The target is a putative squalene phytoene synthase protein from Dothideomycetes.

Target sequence: MPLNYDSPSFTLQTFIPPHARDAYLAIRAFNIDVARVADQTSNTTVGRMRMQFWRDAVTRALQGSPPKEPVAVLLAHAAESLNARTGGHARLGKSWFLRIISEREKALGNPPFANLAALESLCH

Starting minibinder: MKKELKKSFKKLKKEFKKLSSDEAKELEKITEIFLMAVELTDSEKELKAMKKGAVALAKRLEAIKKKKKKQ

Predicted structure:
Amino acid sequence: MPLNYDSPSFTLQTFIPPHARDAYLAIRAFNIDVARVADQTSNTTVGRMRMQFWRDAVTRALQGSPPKEPVAVLLAHAAESLNARTGGHARLGKSWFLRIISEREKALGNPPFANLAALESLCH
Amino acid sequence: MKKELKKSFKKLKKEFKKLSSDEAKELEKITEIFLMAVELTDSEKELKAMKKGAVALAKRLEAIKKKKKKQ
């Protein structure tokens, strides 16, 4: 993954069968890229725009029409592979992805009370 | 083996969902990927590998819970 840093510590990948590895990689890459929005933007309006891009990217990727973004393309491939193998019975749902994006977006904004509420809602 | 493995991953997913750390959120989704993979295969080799994955996830769950207790 040329745009992601190497994460050396946890080797779950070796236990995941080949047919699910793309999904595993897409999830790891997605988490990294969304977490980086806060680090890469000092302007909360720009950060929120990037989070909206990710919401749209996830939605489009899971529908088979990803934007030209490497992680979105990987996610689309992973979703298609799972869909093809299961005949639609096992699918990557978008709700987890959207929940992660919303938490990170709330962390971009101020005030501490909103951030505390967002953190607690992700525990559920 | 398949039935029990699914039960183990379902329990692990529920446990990770209760935790708030970024690692736990990621492991919740990865556990869901294991659940999907178990549904997709009858390969004994793949099921044995995923059993090792369940053990690894359980070890991480306990490590995250210990870190939470100390904080």

All structures and effects on binding described here are computer predictions, not measurements.

What happens if the binder takes D22A and A49K together? D22, on its second helix, forms a salt bridge with target R104, while A49, on its third, grazes target F15. Computed binding goes down, and the starting sequence remains the working design. The variant cannot be placed reliably on the target, so no contacts are available to show whether removing the acid or adding a long, charged lysine is responsible.

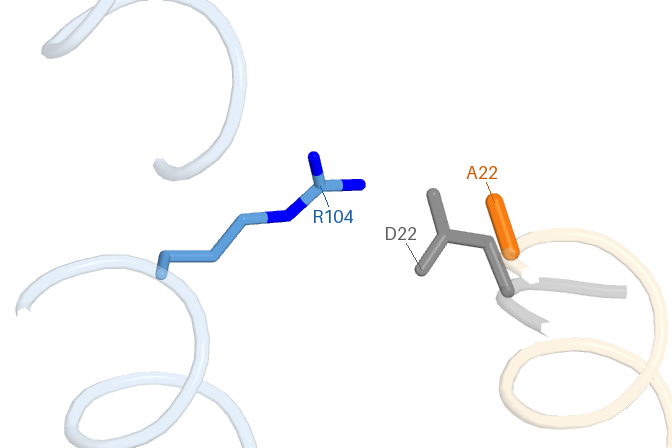
D22A near target R104, with the old side chain in gray, the new one in orange and target residues in blue. Only one of the repeated predictions is pictured each time, with dashes for its possible hydrogen bonds; the text goes by what most predictions agree on, which may be fewer bonds.

How does the binder respond to D22K with K29R? The first change reverses the charge facing target R104, and the second replaces a lysine lying against target I27, W96 and F97. The pair is predicted to be deleterious and is dropped. Again the binder's placement is uncertain. Repulsion from R104 is plausible, as is a poor fit for arginine's broad, charged tip among hydrophobic residues.

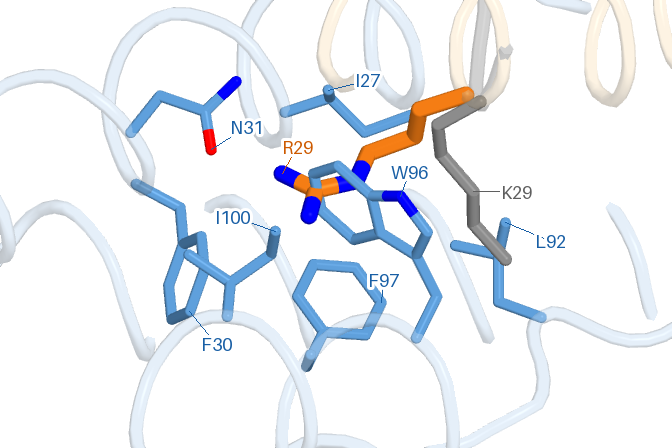
K29R, overlaid on the working design's pose, near target I27, L92, W96, F97 and I100.

What about E26Y and M36I? Binder E26 forms a salt bridge with target R28 and a hydrogen bond with N31, while binder M36 rests against target A90, R91 and L92. The modelled interface improves greatly, and this becomes the working design. Y26 gives up those polar bonds but lies against target Y5, I27, R28 and N31, whereas I36 keeps only A90. The broad ring probably buries more surface than glutamate could, though the two changes are not tested separately.

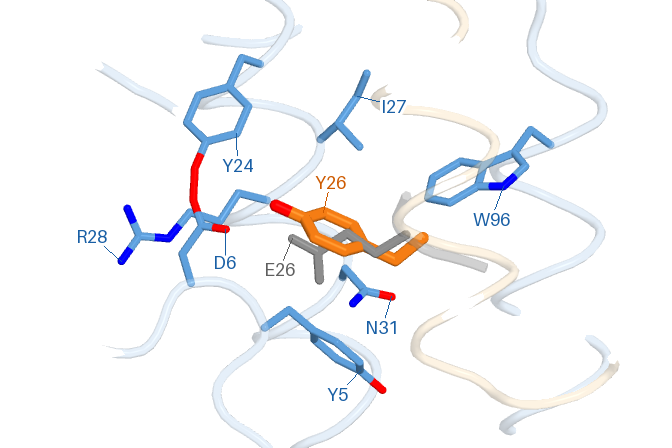
E26Y among target Y5, Y24, I27, R28 and N31.

Where do K29L and L40Q lead? Binder K29 now touches target I27 and W96, and binder L40 meets target H19, R85 and T86. Computed binding goes up, and both changes are carried forward. L29 reaches target F97 as well as I27 and W96, and binder E28 and E32 settle against W96, although binder K25 loses its polar bonds to the target. Q40 touches only target T86. A likely explanation is that leucine fills the hydrophobic patch without the cost of burying a charge.

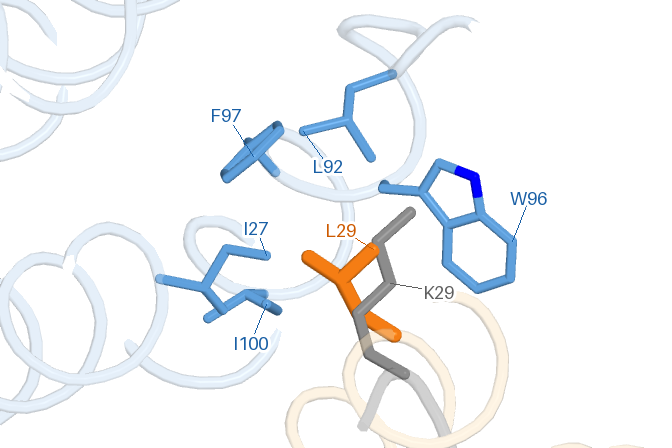
K29L beside target I27, L92, W96, F97 and I100.

How does D22A fare in this background, paired with K67Q? Binder D22 touches target E103 and R104, with a salt bridge to the latter, while binder K67 has no lasting contact with the target. The pair is predicted to be beneficial and joins the working design. A22 still touches R104, and Q67 stays off the interface. The contacts do not explain the gain, though removing an acid near E103 might offset the lost bridge. The result also shifts suspicion for the first design's decline toward A49K.

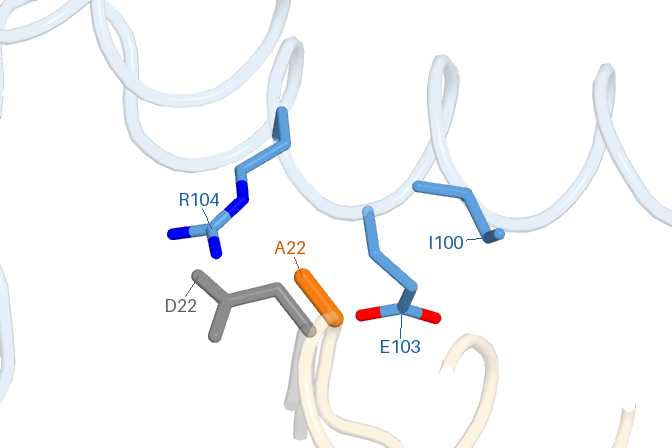
D22A next to target I100, E103 and R104.

What comes of S21R and A37L? S21, in a binder loop, skims target E103, and binder A37 sits against target P17. The modelled interface deteriorates sharply, so neither change is kept. R21 now touches E103 and L37 reaches target A20 as well as P17, but binder F34 loses target L12. Leucine may be too large for the space beside P17 and disturb neighboring packing, although the arginine could also contribute.

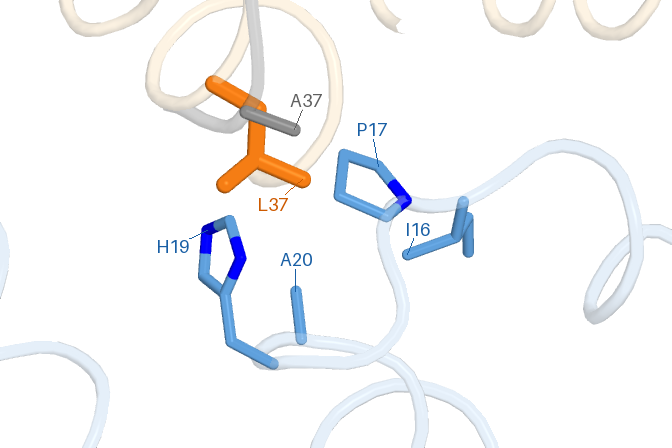
A37L beside target I16, P17, H19 and A20.

Does it matter if I36M restores the original methionine, alongside G53A? Binder I36 now contacts target L82 and A90, while binder G53 only brushes target L12 and F15. The predicted effect is neutral, and the working design stands. M36 has the same partners as isoleucine, and A53 rests on F15. Either hydrophobic side chain seems adequate at 36, which suggests that tyrosine supplied most of the earlier gain from E26Y and M36I.

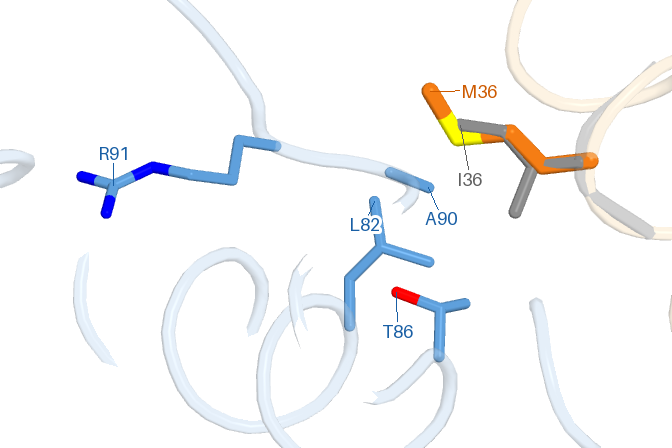
I36M near target L82, T86, A90 and R91.

What do S20K and A63K do? Binder S20 lies in the loop, at the fringe of target E103, and binder A63 makes no consistent target contact. Computed binding is essentially unchanged, and the lysines are not adopted. K20 hardly engages E103, and K63 stays clear of the target. Both probably remain in water, where an opposite charge nearby offers little unless the side chains actually pair.

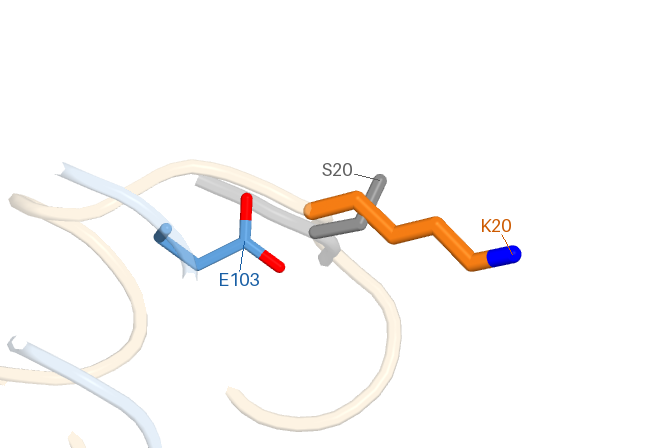
S20K and target E103.

How do Y26D and A49T affect the interface? Binder Y26 lies across target I27, R28 and N31, and binder A49 now rests on target F15. The pair is expected to hurt badly and is set aside. D26 makes only a hydrogen bond to N31, while T49 keeps F15. Binder K25 and E28 gain salt bridges to target E103 and R99, but these apparently cannot compensate. Loss of the ring's broad packing is the likeliest cause.

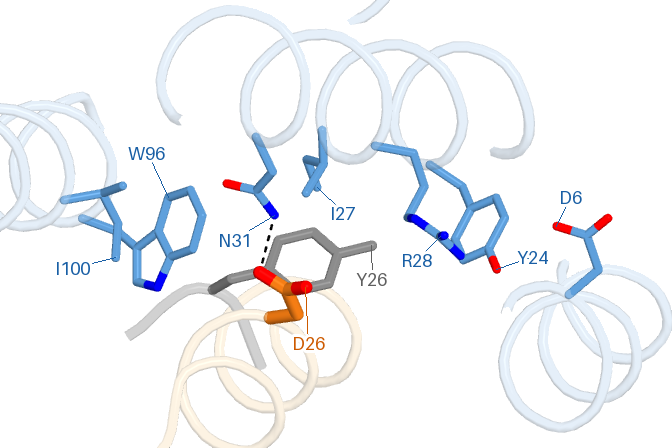
Y26D among target Y24, I27, R28 and N31.

What follows from A22D with L29F? Binder A22 touches target R104, and binder L29 nestles against target I27, W96 and F97. Computed binding falls, so the working design keeps alanine and leucine. D22 regains its salt bridge, and F29 extends to target L92 and I100, yet more contacts do not mean a better fit. The ring may crowd the patch, or the aspartate may be unfavorable, consistent with the earlier gain when it was removed.

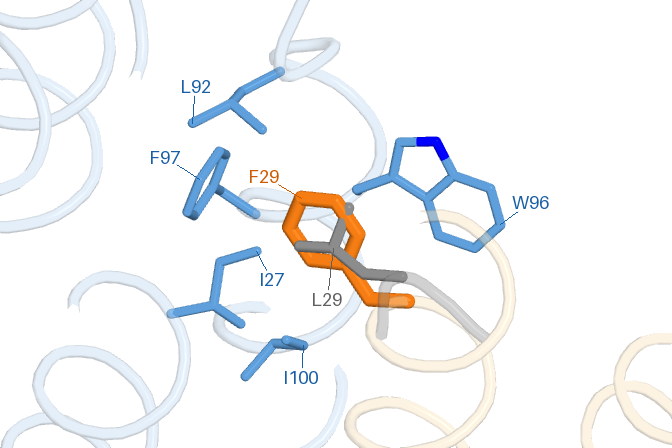
L29F against target I27, L92, W96, F97 and I100.

What is the effect of Y26F and L57F? The first removes the hydroxyl from the binder ring that covers target I27, R28 and N31, and the second enlarges a third-helix residue touching target L12. Together they are predicted to be deleterious and are left behind. Both phenylalanines keep their predecessors' partners, but binder F34 loses L12. The bulkier F57 may displace that contact, or tyrosine's hydroxyl may suit the polar surroundings of R28 and N31. The contacts cannot settle which.

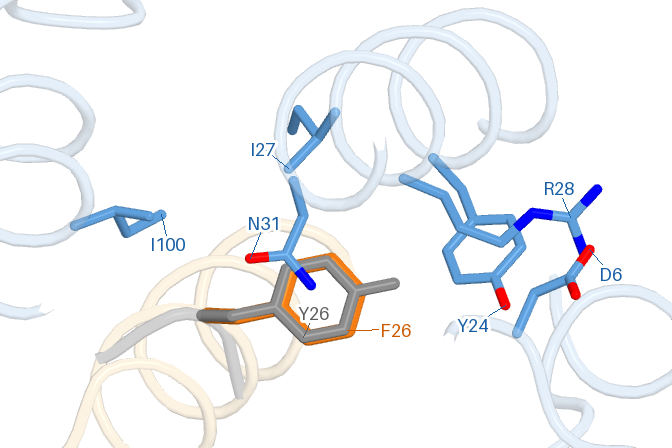
Y26F near target D6, Y24, I27, R28 and N31.

How does the binder take to I30L and A49V? Its I30 sits against target Y24 and I27, and its A49 against target F15. The modelled interface neither improves nor deteriorates, leaving the working design as it is. L30 and V49 keep the same partners, and binder E46 picks up a hydrogen bond to target H19. Both sites appear to accept modest differences in shape among aliphatic side chains.

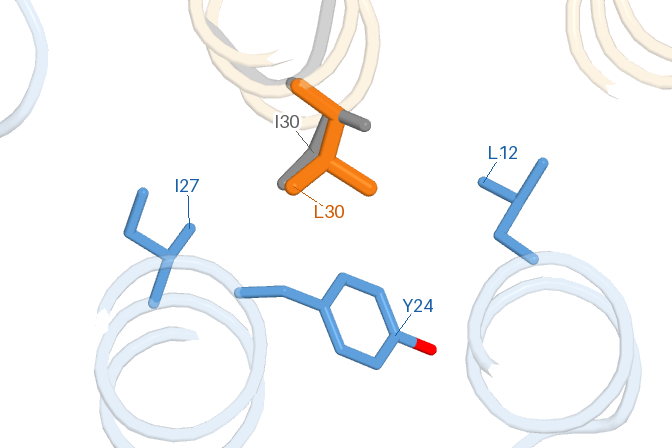
I30L beside target L12, Y24 and I27.

What if the changes are Y26H and E28T? Binder Y26 spans target I27, R28 and N31, while binder E28 leans on target W96. Computed binding drops steeply, and both are discarded. H26 retains I27 and N31 but loses R28. T28 still touches W96, though binder E32 no longer does. Histidine's smaller, more polar ring probably covers this surface poorly, echoing the result with aspartate, but an effect of threonine, which is less suited to helices, cannot be excluded.

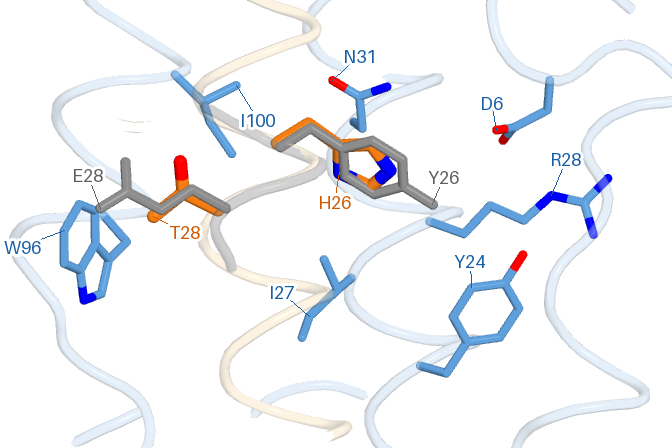
Y26H and E28T with target I27, R28, N31 and W96.

What do I30F and L57T bring? Binder I30 fits against target Y24 and I27, and binder L57 touches target L12. The pair is predicted to be strongly deleterious, and the working design is retained. The binder shifts, with F30 leaving I27 to contact target S9, L12, Q13, I16 and Y24, and T57 meeting target P8 and L12. Its third helix loses contacts with target F10, F15 and P17. The ring may be too bulky for the original site, while threonine offers less hydrophobic surface than leucine.

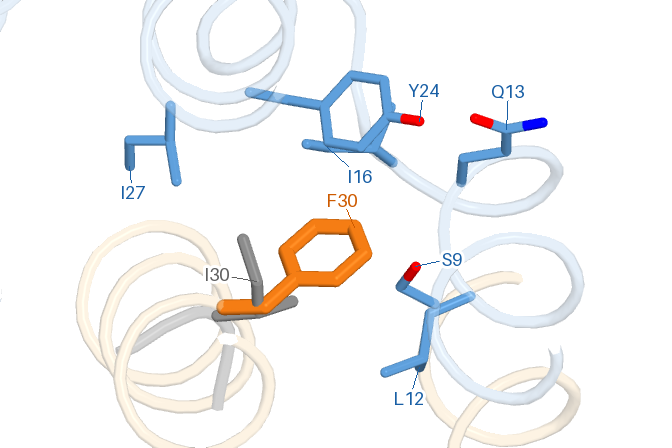
I30F among target S9, L12, Q13, I16, Y24 and I27.

Do S20M and E32Q make a difference? Binder S20 is only marginally in contact with target E103, and binder E32 lies against target W96. Computed binding holds steady, and neither change is taken up. M20 remains peripheral, and Q32 keeps W96. That contact probably depends on the carbon stem shared by glutamate and glutamine, with the charge mattering little.

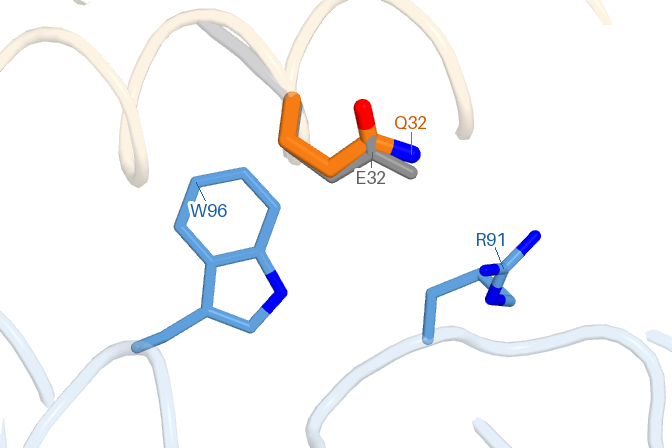
E32Q near target R91 and W96.

And how does A49T behave alongside L57I? Binder A49 touches target F15, and binder L57 touches target L12. The changes are predicted to be neutral, so the working design stays in place. Both contacts persist, and binder E46 gains a hydrogen bond to target H19. Threonine's apparent tolerance here strengthens the inference that Y26D caused the large decline when paired with A49T.

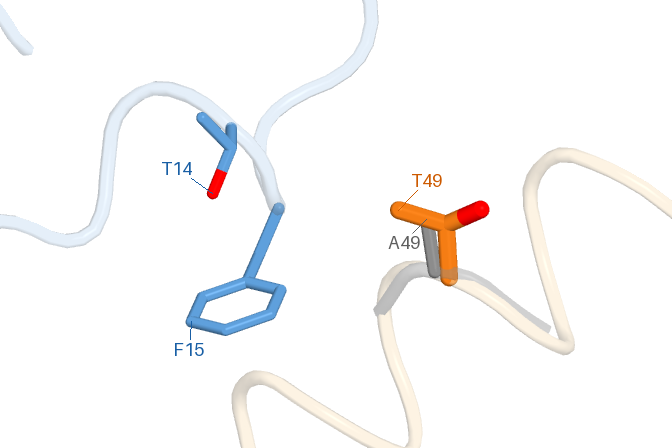
A49T beside target T14 and F15.

The best design overall carries D22A, E26Y, K29L, M36I, L40Q and K67Q. Its interface is modelled with confidence, and its predicted binding is far better than that of the start.

Final sequence: MKKELKKSFKKLKKEFKKLSSAEAKYLELITEIFLIAVEQTDSEKELKAMKKGAVALAKRLEAIKKQKKKQ

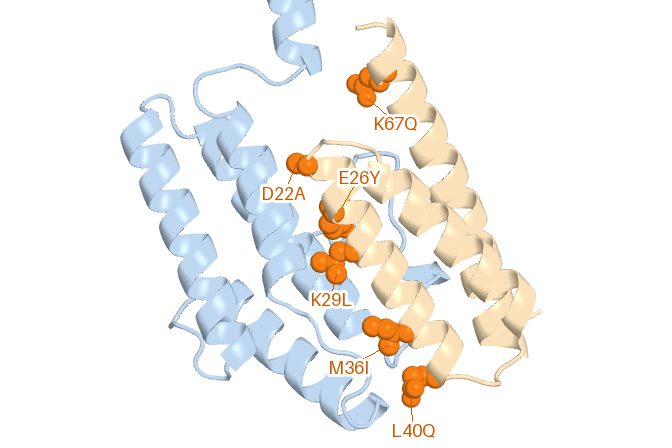
The whole final complex, with the target in pale blue, the binder in pale orange and side chains that differ from the start as orange spheres.

For this target, the predictions favor well-fitted, largely hydrophobic packing along the binder's second helix. They prefer tyrosine at binder position 26, across target I27, R28 and N31, and leucine at 29, against target I27, W96 and F97. Binder position 30 takes isoleucine or leucine beside target Y24 and I27, and position 36 takes isoleucine or methionine beside target L82 and A90. Binder I33 on target I27, and F34 on target L12, F15 and I16, extend this surface, though neither was varied.

Around these, the predictions favor alanine at binder positions 22 and 37, a small side chain at 49 facing target F15, and leucine or isoleucine at 57 facing target L12. Binder positions 20, 32 and 63 appear permissive. Because changes came in pairs, the cautions are inferences: avoid aspartate or histidine at 26, charge at 22, 29 or 49, and extra bulk at 29, 30, 37 or 57. Above all, the predictions favor keeping snug packing over adding salt bridges at the rim.